# An antibody Fv against a Bacteroidota response regulator

Let's begin with an aspartate. It sits at the end of a loop on our target, a response regulator from Bacteroidota, and it puts a negative charge directly between a phenylalanine and a leucine. An antibody that covers those oily neighbours has to deal with the charge as well.

Here is the target: MEKRILIFDDDVTILDIMEYVLEDKGWKVFISNQSNNAIEKVTSIMPCIIIMDYNIPDIGGVNAIKNIKKQKELQHIPIVLFSAHADIKKLATDAQADAYLSKPFDLGNLYKTLEQLSKNN

And here is our starting Fv: VH: QVQLVQSGAEVKKPGASVKVSCKASGYGSSDYAINWMRQAPGQGLEWMGYIDPSEDETTYADKFQGRVTFTLDTSISTAYMELSRLRSDDTAVYYCARLEVSEGALLLLYWGQGTLVTVSS VL: DVVMTQSPLSLPVTLGQPASISCRSSQSLVHKKGKKFLHWYLQKPGQSPQLLIYLVSNRLSGVPDRFSGSGSGTDFTLKISRVEAEDVGVYYCMQLLINSVTFGQGTKLEIK

Backbone model:
């Protein structure tokens, strides 16, 4: 139906460019700049995909992912871990993220990742 | 860091076709968005078009519409540009460049070394 | 279609002196949320183009601080406060959109 994506990140310059590139592919973009209300935010929006910054303030990206995955009504929503961390693949696995996106990233890698997650939904 | 390595120089006769390859080498590139440019001797840079791996998205600059084809082989991290019905004024250095999100911006950071195509009778 | 016009096209400069390059677009480059997708590239002799300045005024890491960019709307400027020998090459302004790229004609900087 509607292509809703929710991004958890507090970096305004990242959010601005992410909105531009995602809107180009028809996404309706929602933003949260903190992680302590992640469950309420996800429940309110019911996005098709979540992008979670590793360094999002409060409880952090890993804990936010885990908390969302524990909610029966939300656990089906794919989550992408977003970070410059060298061990992002391992961090994403440990957090139970469905995919990961390294900073900086190729735009094609972003688009392909979202396309693949949308097909599995 | 990602490097883009292009195929070697080519000499072609008018009316022939040329296919230039652009392979990502170094770390971790598999799905990428590529812009193609060319530069005739003593002239400025000219955009030829764009391809990304999502749903076979391509855009060709009007000047090249009908003569150029872009393809991706993501299994070997290689992009291709094929230009047909070559003329002497197609003599140029052809560049690929990867579209990145870095520094909160959309950038062409990584360029191939260039491929000289000479079209002469 | 946007047309990007650079001036001058040829720029001979004495070592140590300042240089200034103008780039004018046929249409405003201000997009949603005030973004100005205008960048400056240098192509040194025999090399591929390399990014210097992104989003009008931001220096890429490793670019010397003698390079600065400014501008708004349709008028943009690249300045070099003191030209050095390694600054020789062709400078391009460029608008970069996801599936559309537009270059200026280039400004060839050379040492007198």

Numbering runs sequentially along each chain, without an antibody numbering scheme. The structures are computed, so every effect on binding is a prediction rather than a measurement.

Our aspartate is target D106, and it forms a salt bridge with heavy R98 in CDR-H3. On either side, heavy V101 and L99 make backbone hydrogen bonds with target F105 and L107, respectively. CDR-H1 and CDR-H2 meet the helix that follows, while the light chain lies along the helix carrying target D16, Y20 and E23. This design is our first running best.

## Heavy E57W + heavy V101M + light I98M

This combination yields a binder predicted to grip the target far less firmly than the running best. Beforehand, heavy V101 rests against target I17 and F105, light I98 nestles among target Y20, V21, D24 and L107, and heavy E57 only grazes target K25. Flexible methionines may fit less snugly than the branched residues they replace, but the variant cannot be placed reliably, and we cannot single out a mutation. We keep the start.

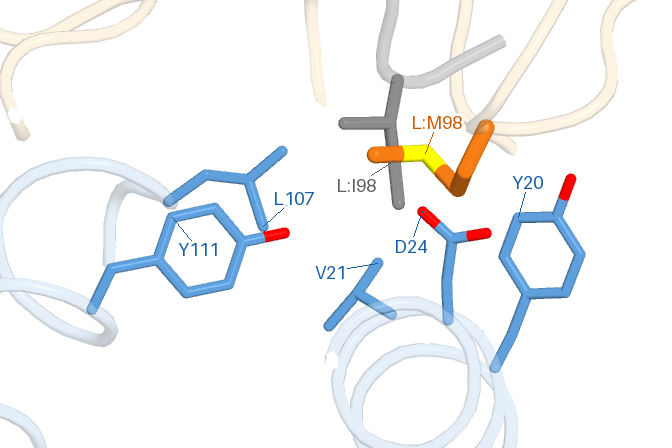
Light I98M beside target Y20, V21, D24 and L107, with the old side chain in gray, the new one in orange and target residues in blue. Dashes in these pictures mark polar contacts in a single prediction; a bond that most other predictions lack is treated as absent in the text.

## Heavy V101Y

If heavy V101Y is introduced, binding is expected to weaken sharply. The valine's contacts with target I17 and F105 give way to a complex with no dependable arrangement. Tyrosine probably needs more room than it can find while the backbone stays bonded to target F105. The valine stays.

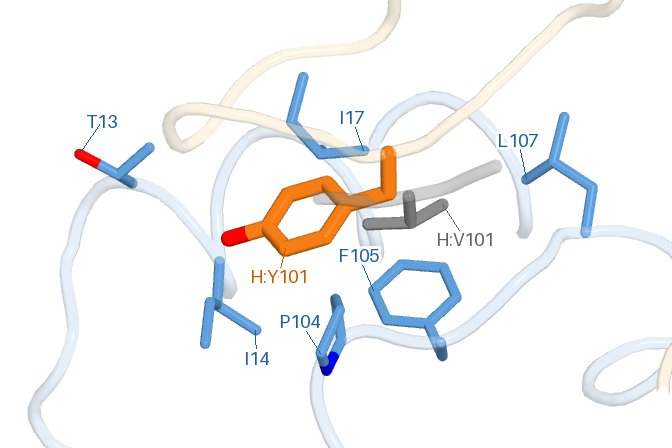
Heavy V101Y with target I14, I17, F105 and L107.

## Heavy E100D

As for heavy E100D, the modelled binder ends up binding about as well as before. The glutamate hydrogen-bonds to the backbone of target D106, but brings like charges together. The shorter aspartate simply leans on that residue. Elsewhere, heavy A33 loses its hydrogen bond to target D106, and light H31 meets target Y20. These shifts may cancel, and the negative charge remains. The running best is unchanged.

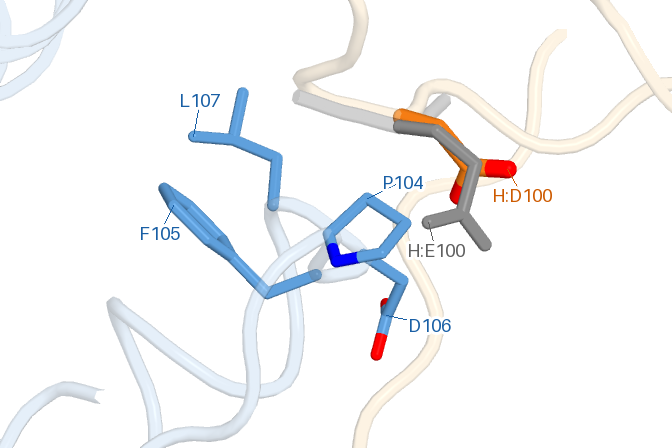
Heavy E100D with target P104, F105, D106 and L107.

## Heavy D31K + heavy L106I

The computed verdict on heavy D31K + L106I is greatly reduced binding. Heavy D31 normally shares a backbone hydrogen bond with target N109 and lies against target K112, while heavy L106 covers target I17. We have no trustworthy structure for the variant. The new lysine might repel target K112, or isoleucine's different branching might spoil the fit. Neither mutation is kept.

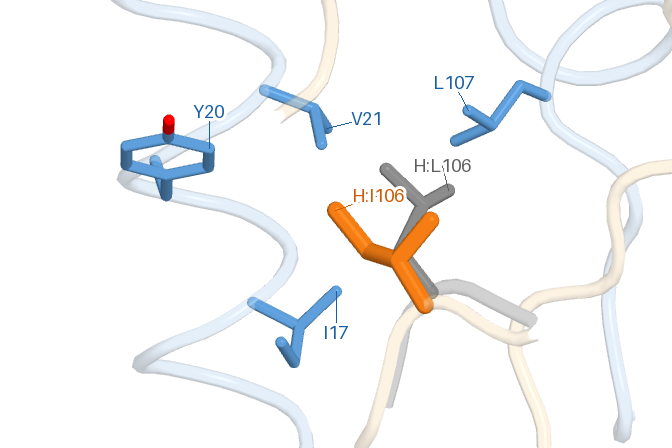
Heavy L106I with target I17, Y20, V21 and L107.

## Heavy V101L + light K32D

This pair yields a much looser predicted grip than the running best. It enlarges the valine facing target I17 and F105, and it reverses the charge of light K32, the salt-bridge partner of target E23. Crowding and repulsion are both plausible, but the variant's placement is too uncertain for us to read new contacts. We stay with the start.

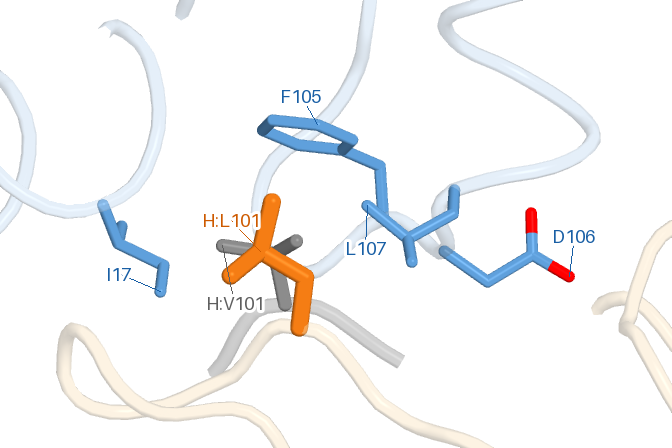
Heavy V101L with target I17, F105, D106 and L107.

## Heavy D52A + heavy L99H + heavy V101F

If we introduce heavy D52A + L99H + V101F, predicted binding falls steeply. Alanine removes the acid that pairs with target K25, histidine puts a polar ring where leucine meets target L107, and phenylalanine adds bulk beside target I17 and F105. Any of these could hurt, and no convincing complex emerges to separate them. The variant is set aside.

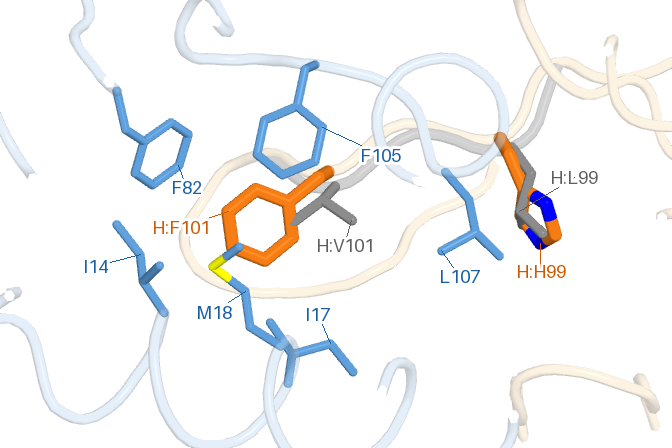
Heavy V101F + L99H with target I17, M18, F82, F105 and L107.

## Heavy A105G

As for heavy A105G, the binder ends up far weaker in the prediction, with no well-defined position on the target. The alanine only brushes target I17, so direct contacts do not explain a loss this large. Perhaps glycine makes CDR-H3 too flexible to hold its shape. We keep the alanine.

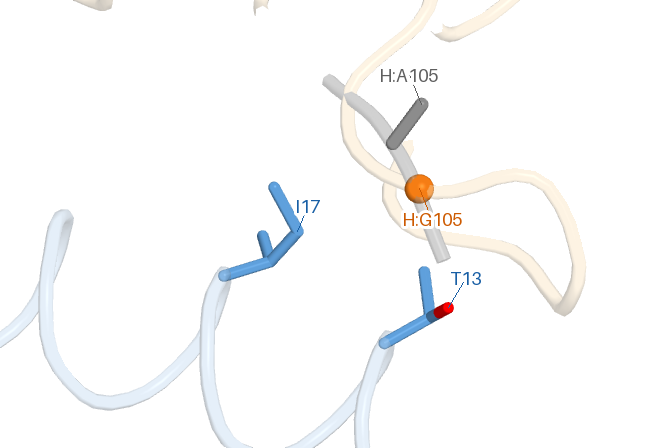
Heavy A105G with target T13 and I17.

## Heavy E100Q

The verdict on heavy E100Q is improved predicted binding. Glutamine gives up the glutamate's hydrogen bond to the backbone of target D106 and only skims target F105, D106 and L107. But it also removes a negative charge beside that aspartate. Since shortening the acid makes little difference and neutralizing it helps, relief from repulsion is the likely reason. This variant becomes the running best.

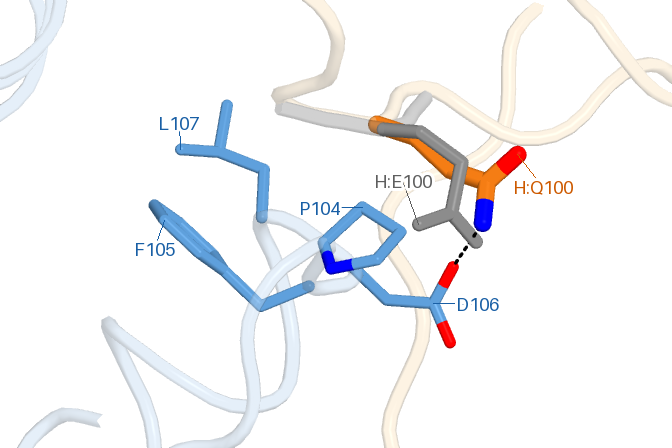
Heavy E100Q with target P104, F105, D106 and L107.

## Heavy D31N

Heavy D31N yields a binder expected to hold the target more firmly than the running best. Asparagine preserves the backbone bond to target N109 and the contact with target K112, and now also settles against N109 with a further hydrogen bond. An amide can donate a hydrogen where a carboxylate cannot, which may explain the gain. Heavy E55 also loses its close approach to the like-charged target E115. We carry this forward with heavy E100Q.

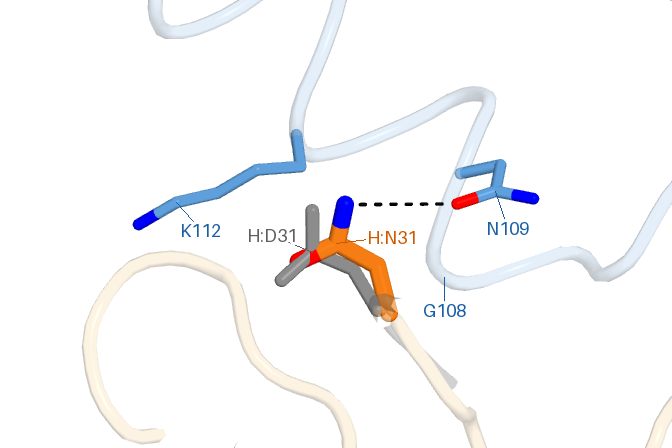
Heavy D31N with target G108, N109 and K112.

## Heavy P53R + heavy V101I

If heavy P53R + V101I goes in, modelled binding weakens greatly. The proline sits against target G108, whereas arginine finds no lasting partner. Isoleucine keeps the valine's contacts with target F105 but trades target I17 for V21. Heavy N31 also loses its backbone bond to target N109, suggesting a disturbance that spreads across the heavy-chain loops. Either mutation could be responsible, and both are dropped.

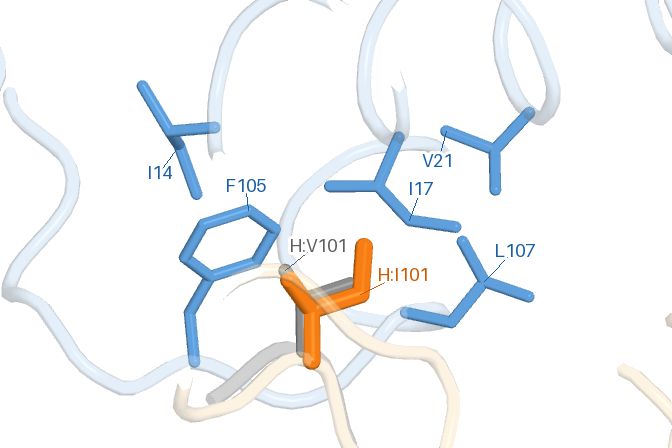
Heavy V101I with target I17, V21, F105 and L107.

## Heavy N31D + heavy D52E + heavy T58A

With heavy N31D + D52E + T58A, the binder is predicted to end up binding much worse. Restoring the aspartate removes the added hydrogen bond to target N109, though the backbone bond survives. Heavy E52 retains the contacts with target K25 and Y111, and heavy position 58 has no steady partner before or after. Our earlier result makes the reversal a suspect, though the contacts hardly account for the size of the drop. The running best stands.

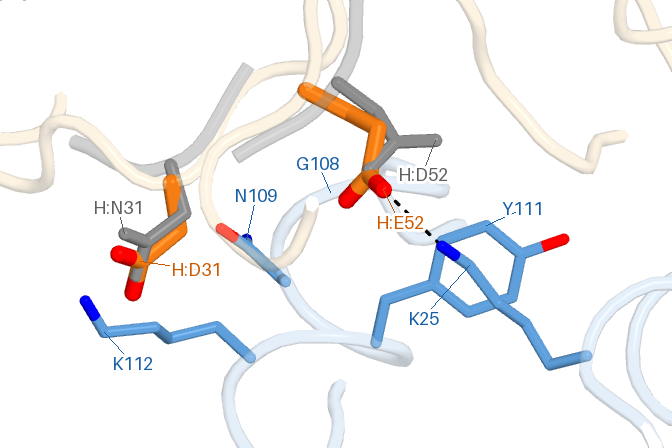
Heavy N31D + D52E with target K25, N109, Y111 and K112.

## Heavy A33N + heavy P53I + heavy S102A

The predicted verdict on this trio is reduced binding. Heavy A33 offers a backbone hydrogen bond to target D106 and fits against target L107, while asparagine makes only glancing contacts. Isoleucine loses the proline's contact with target G108, and heavy position 102 stays at the fringe of target P104. Compact residues may suit heavy positions 33 and 53, although neither is tested alone. We keep none of these.

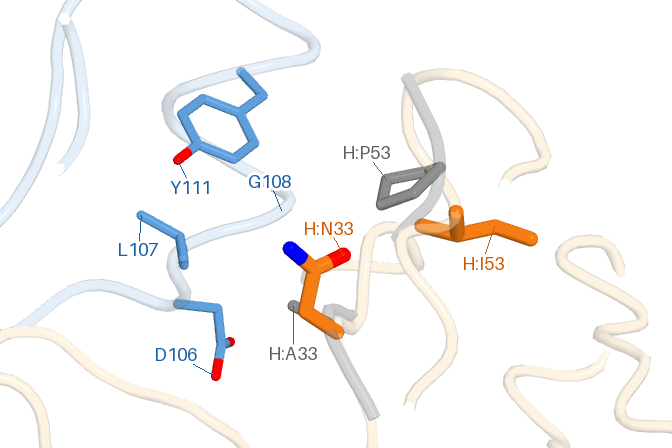
Heavy A33N + P53I with target D106, L107, G108 and Y111.

## Heavy Y32I + light K32H

Heavy Y32I + light K32H yields a firmer computed grip than the running best. On the heavy chain, isoleucine presses against target D106, which the tyrosine by now only grazes. On the light chain, histidine gives up the salt bridge to target E23, hydrogen-bonds to the backbone of target D16, and tucks against target D16, E19 and Y20.

Heavy Y27 also gains a hydrogen bond to target S102, and heavy G28 replaces heavy S29 in bonding to target N109. A closer fit may outweigh the lost salt bridge, but the credit belongs to the pair. Both join the running best.

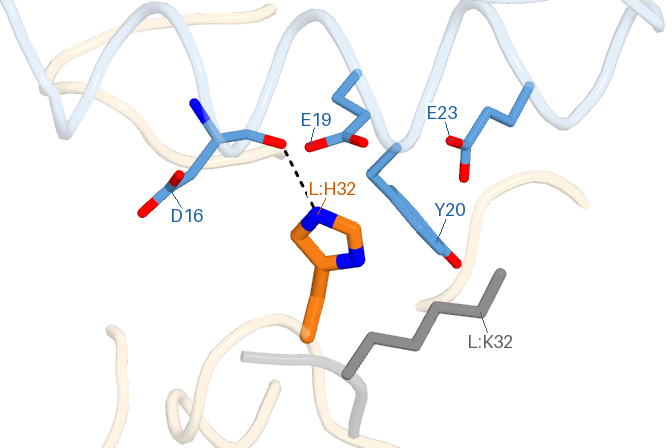
Light K32H with target D16, E19, Y20 and E23.

## Heavy D52N + heavy S54K

If heavy D52N + S54K is introduced, binding is predicted to weaken. Target K25 loses both its salt bridge with heavy D52 and its hydrogen bond with heavy S54. The asparagine scarcely reaches it, and the new lysine lies against target E115. Here we are removing an acid that has a positive partner, which probably costs more than the new contact repays. We leave the pair behind.

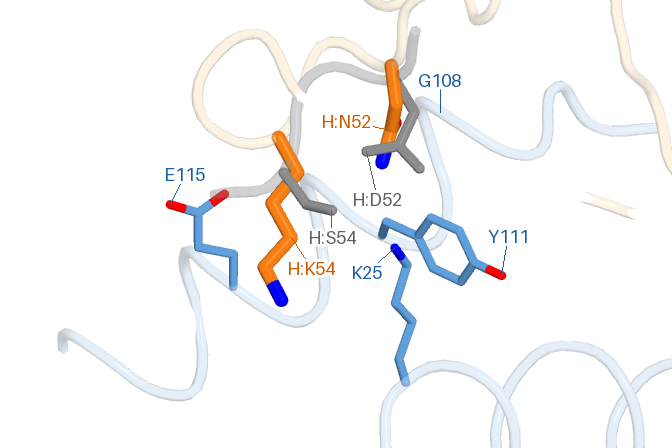
Heavy D52N + S54K with target K25, G108, Y111 and E115.

## Heavy D52E

As for heavy D52E alone, predicted binding ends up about where it was. The longer acid still pairs with target K25 and rests on target Y111, which heavy S54 now contacts too. Either length seems acceptable, so this mutation is an unlikely cause of the earlier drop with heavy N31D + T58A. The running best keeps its aspartate.

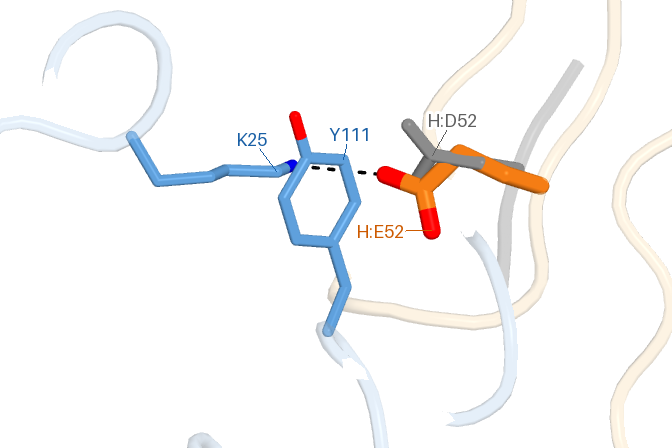
Heavy D52E with target K25 and Y111.

## Heavy D52E + heavy Q100R + heavy S102E

The modelled verdict on heavy D52E + Q100R + S102E is improved binding. Heavy E52 preserves the contacts with target K25 and Y111. Heavy R100 lies against target F105 and D106, as the glutamine does in the running best, and its positive charge may suit that aspartate even without a salt bridge. Heavy E102 makes fuller contact with target P104 than serine does, while heavy G28 and N31 give up some backbone hydrogen bonding to target N109.

Because heavy D52E alone changes little, the CDR-H3 mutations probably supply the gain, though we cannot divide it between them. All three are carried forward.

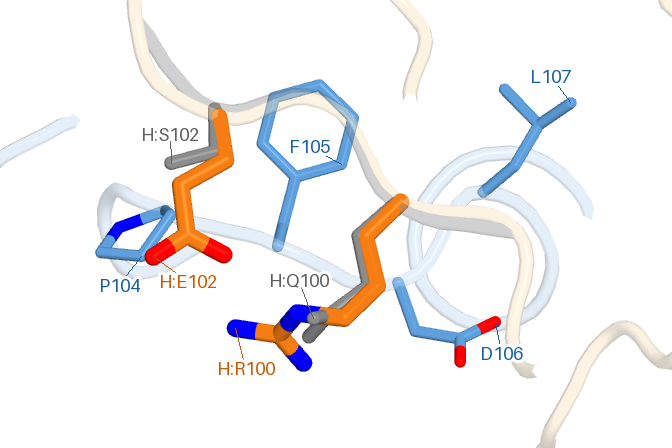
Heavy Q100R + S102E with target P104, F105, D106 and L107.

## Heavy V101L + heavy E103R + light F37L

This set yields a binder expected to grip less firmly than the running best. Heavy L101 keeps the valine's contacts with target I17 and F105 and also reaches target V21 and L107, so leucine can be accommodated here. Heavy position 103 remains at the edge of target T13, and light L37 still meets target Y20. The contacts offer no clear explanation, although a strained fit or the loss of an aromatic partner for target Y20 could contribute. The running best holds.

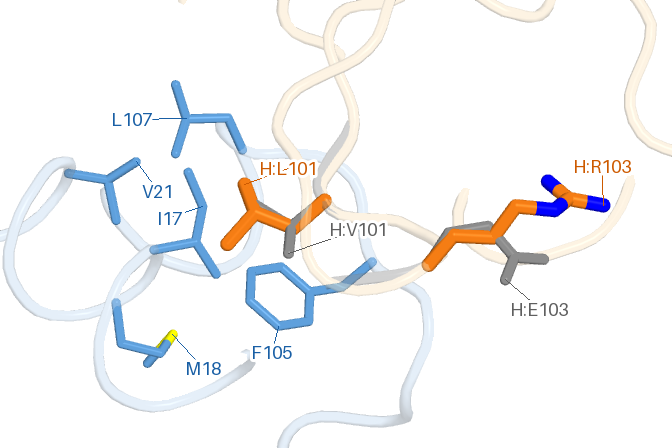
Heavy V101L + E103R with target I17, V21, F105 and L107.

## The resulting design and what the target asks for

Our best design overall carries heavy D31N + Y32I + D52E + E100R + S102E together with light K32H. Its interface is modelled with confidence, and it is predicted to bind far better than the start.

Here is its sequence: VH: QVQLVQSGAEVKKPGASVKVSCKASGYGSSNIAINWMRQAPGQGLEWMGYIEPSEDETTYADKFQGRVTFTLDTSISTAYMELSRLRSDDTAVYYCARLRVEEGALLLLYWGQGTLVTVSS VL: DVVMTQSPLSLPVTLGQPASISCRSSQSLVHHKGKKFLHWYLQKPGQSPQLLIYLVSNRLSGVPDRFSGSGSGTDFTLKISRVEAEDVGVYYCMQLLINSVTFGQGTKLEIK

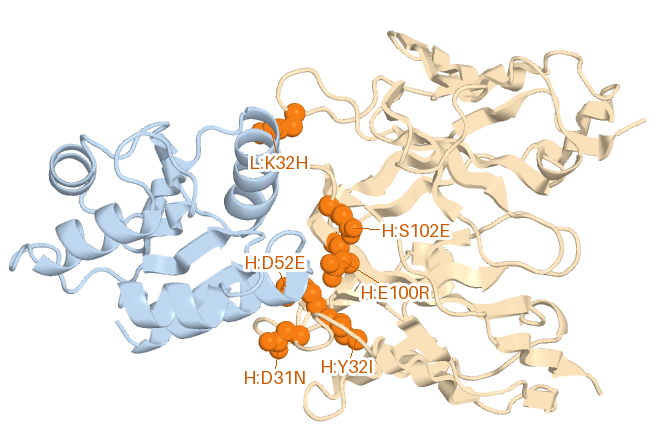
The whole final complex, with the target in pale blue, the binder in pale orange and the side chains that differ from the start as orange spheres.

So let's return to target D106. The predictions favor a CDR-H3 that brackets it with backbone hydrogen bonds from heavy L99 and V101 and answers its charge with heavy R98. At heavy position 100, they favor a neutral amide over an acid, and arginine works in combination with heavy E102. Heavy position 101 appears to want a compact hydrophobic residue: every variant that enlarges the valine fares worse, although only tyrosine is tested alone.

Around that core, the predictions favor an amide at heavy position 31 for target N109, and an acid of either length at heavy position 52, alongside heavy S54, for target K25. On the light chain, the favored design surrounds target Y20 with the rings of H32 and F37 and the branched side chain of I98, the histidine having arrived together with heavy I32.

What should we avoid? The clearest predicted penalties come from tyrosine at heavy position 101 and glycine at heavy position 105. More tentatively, since the evidence comes from combined mutations, we should avoid enlarging heavy A33 or P53, or leaving target K25 without its acidic partner.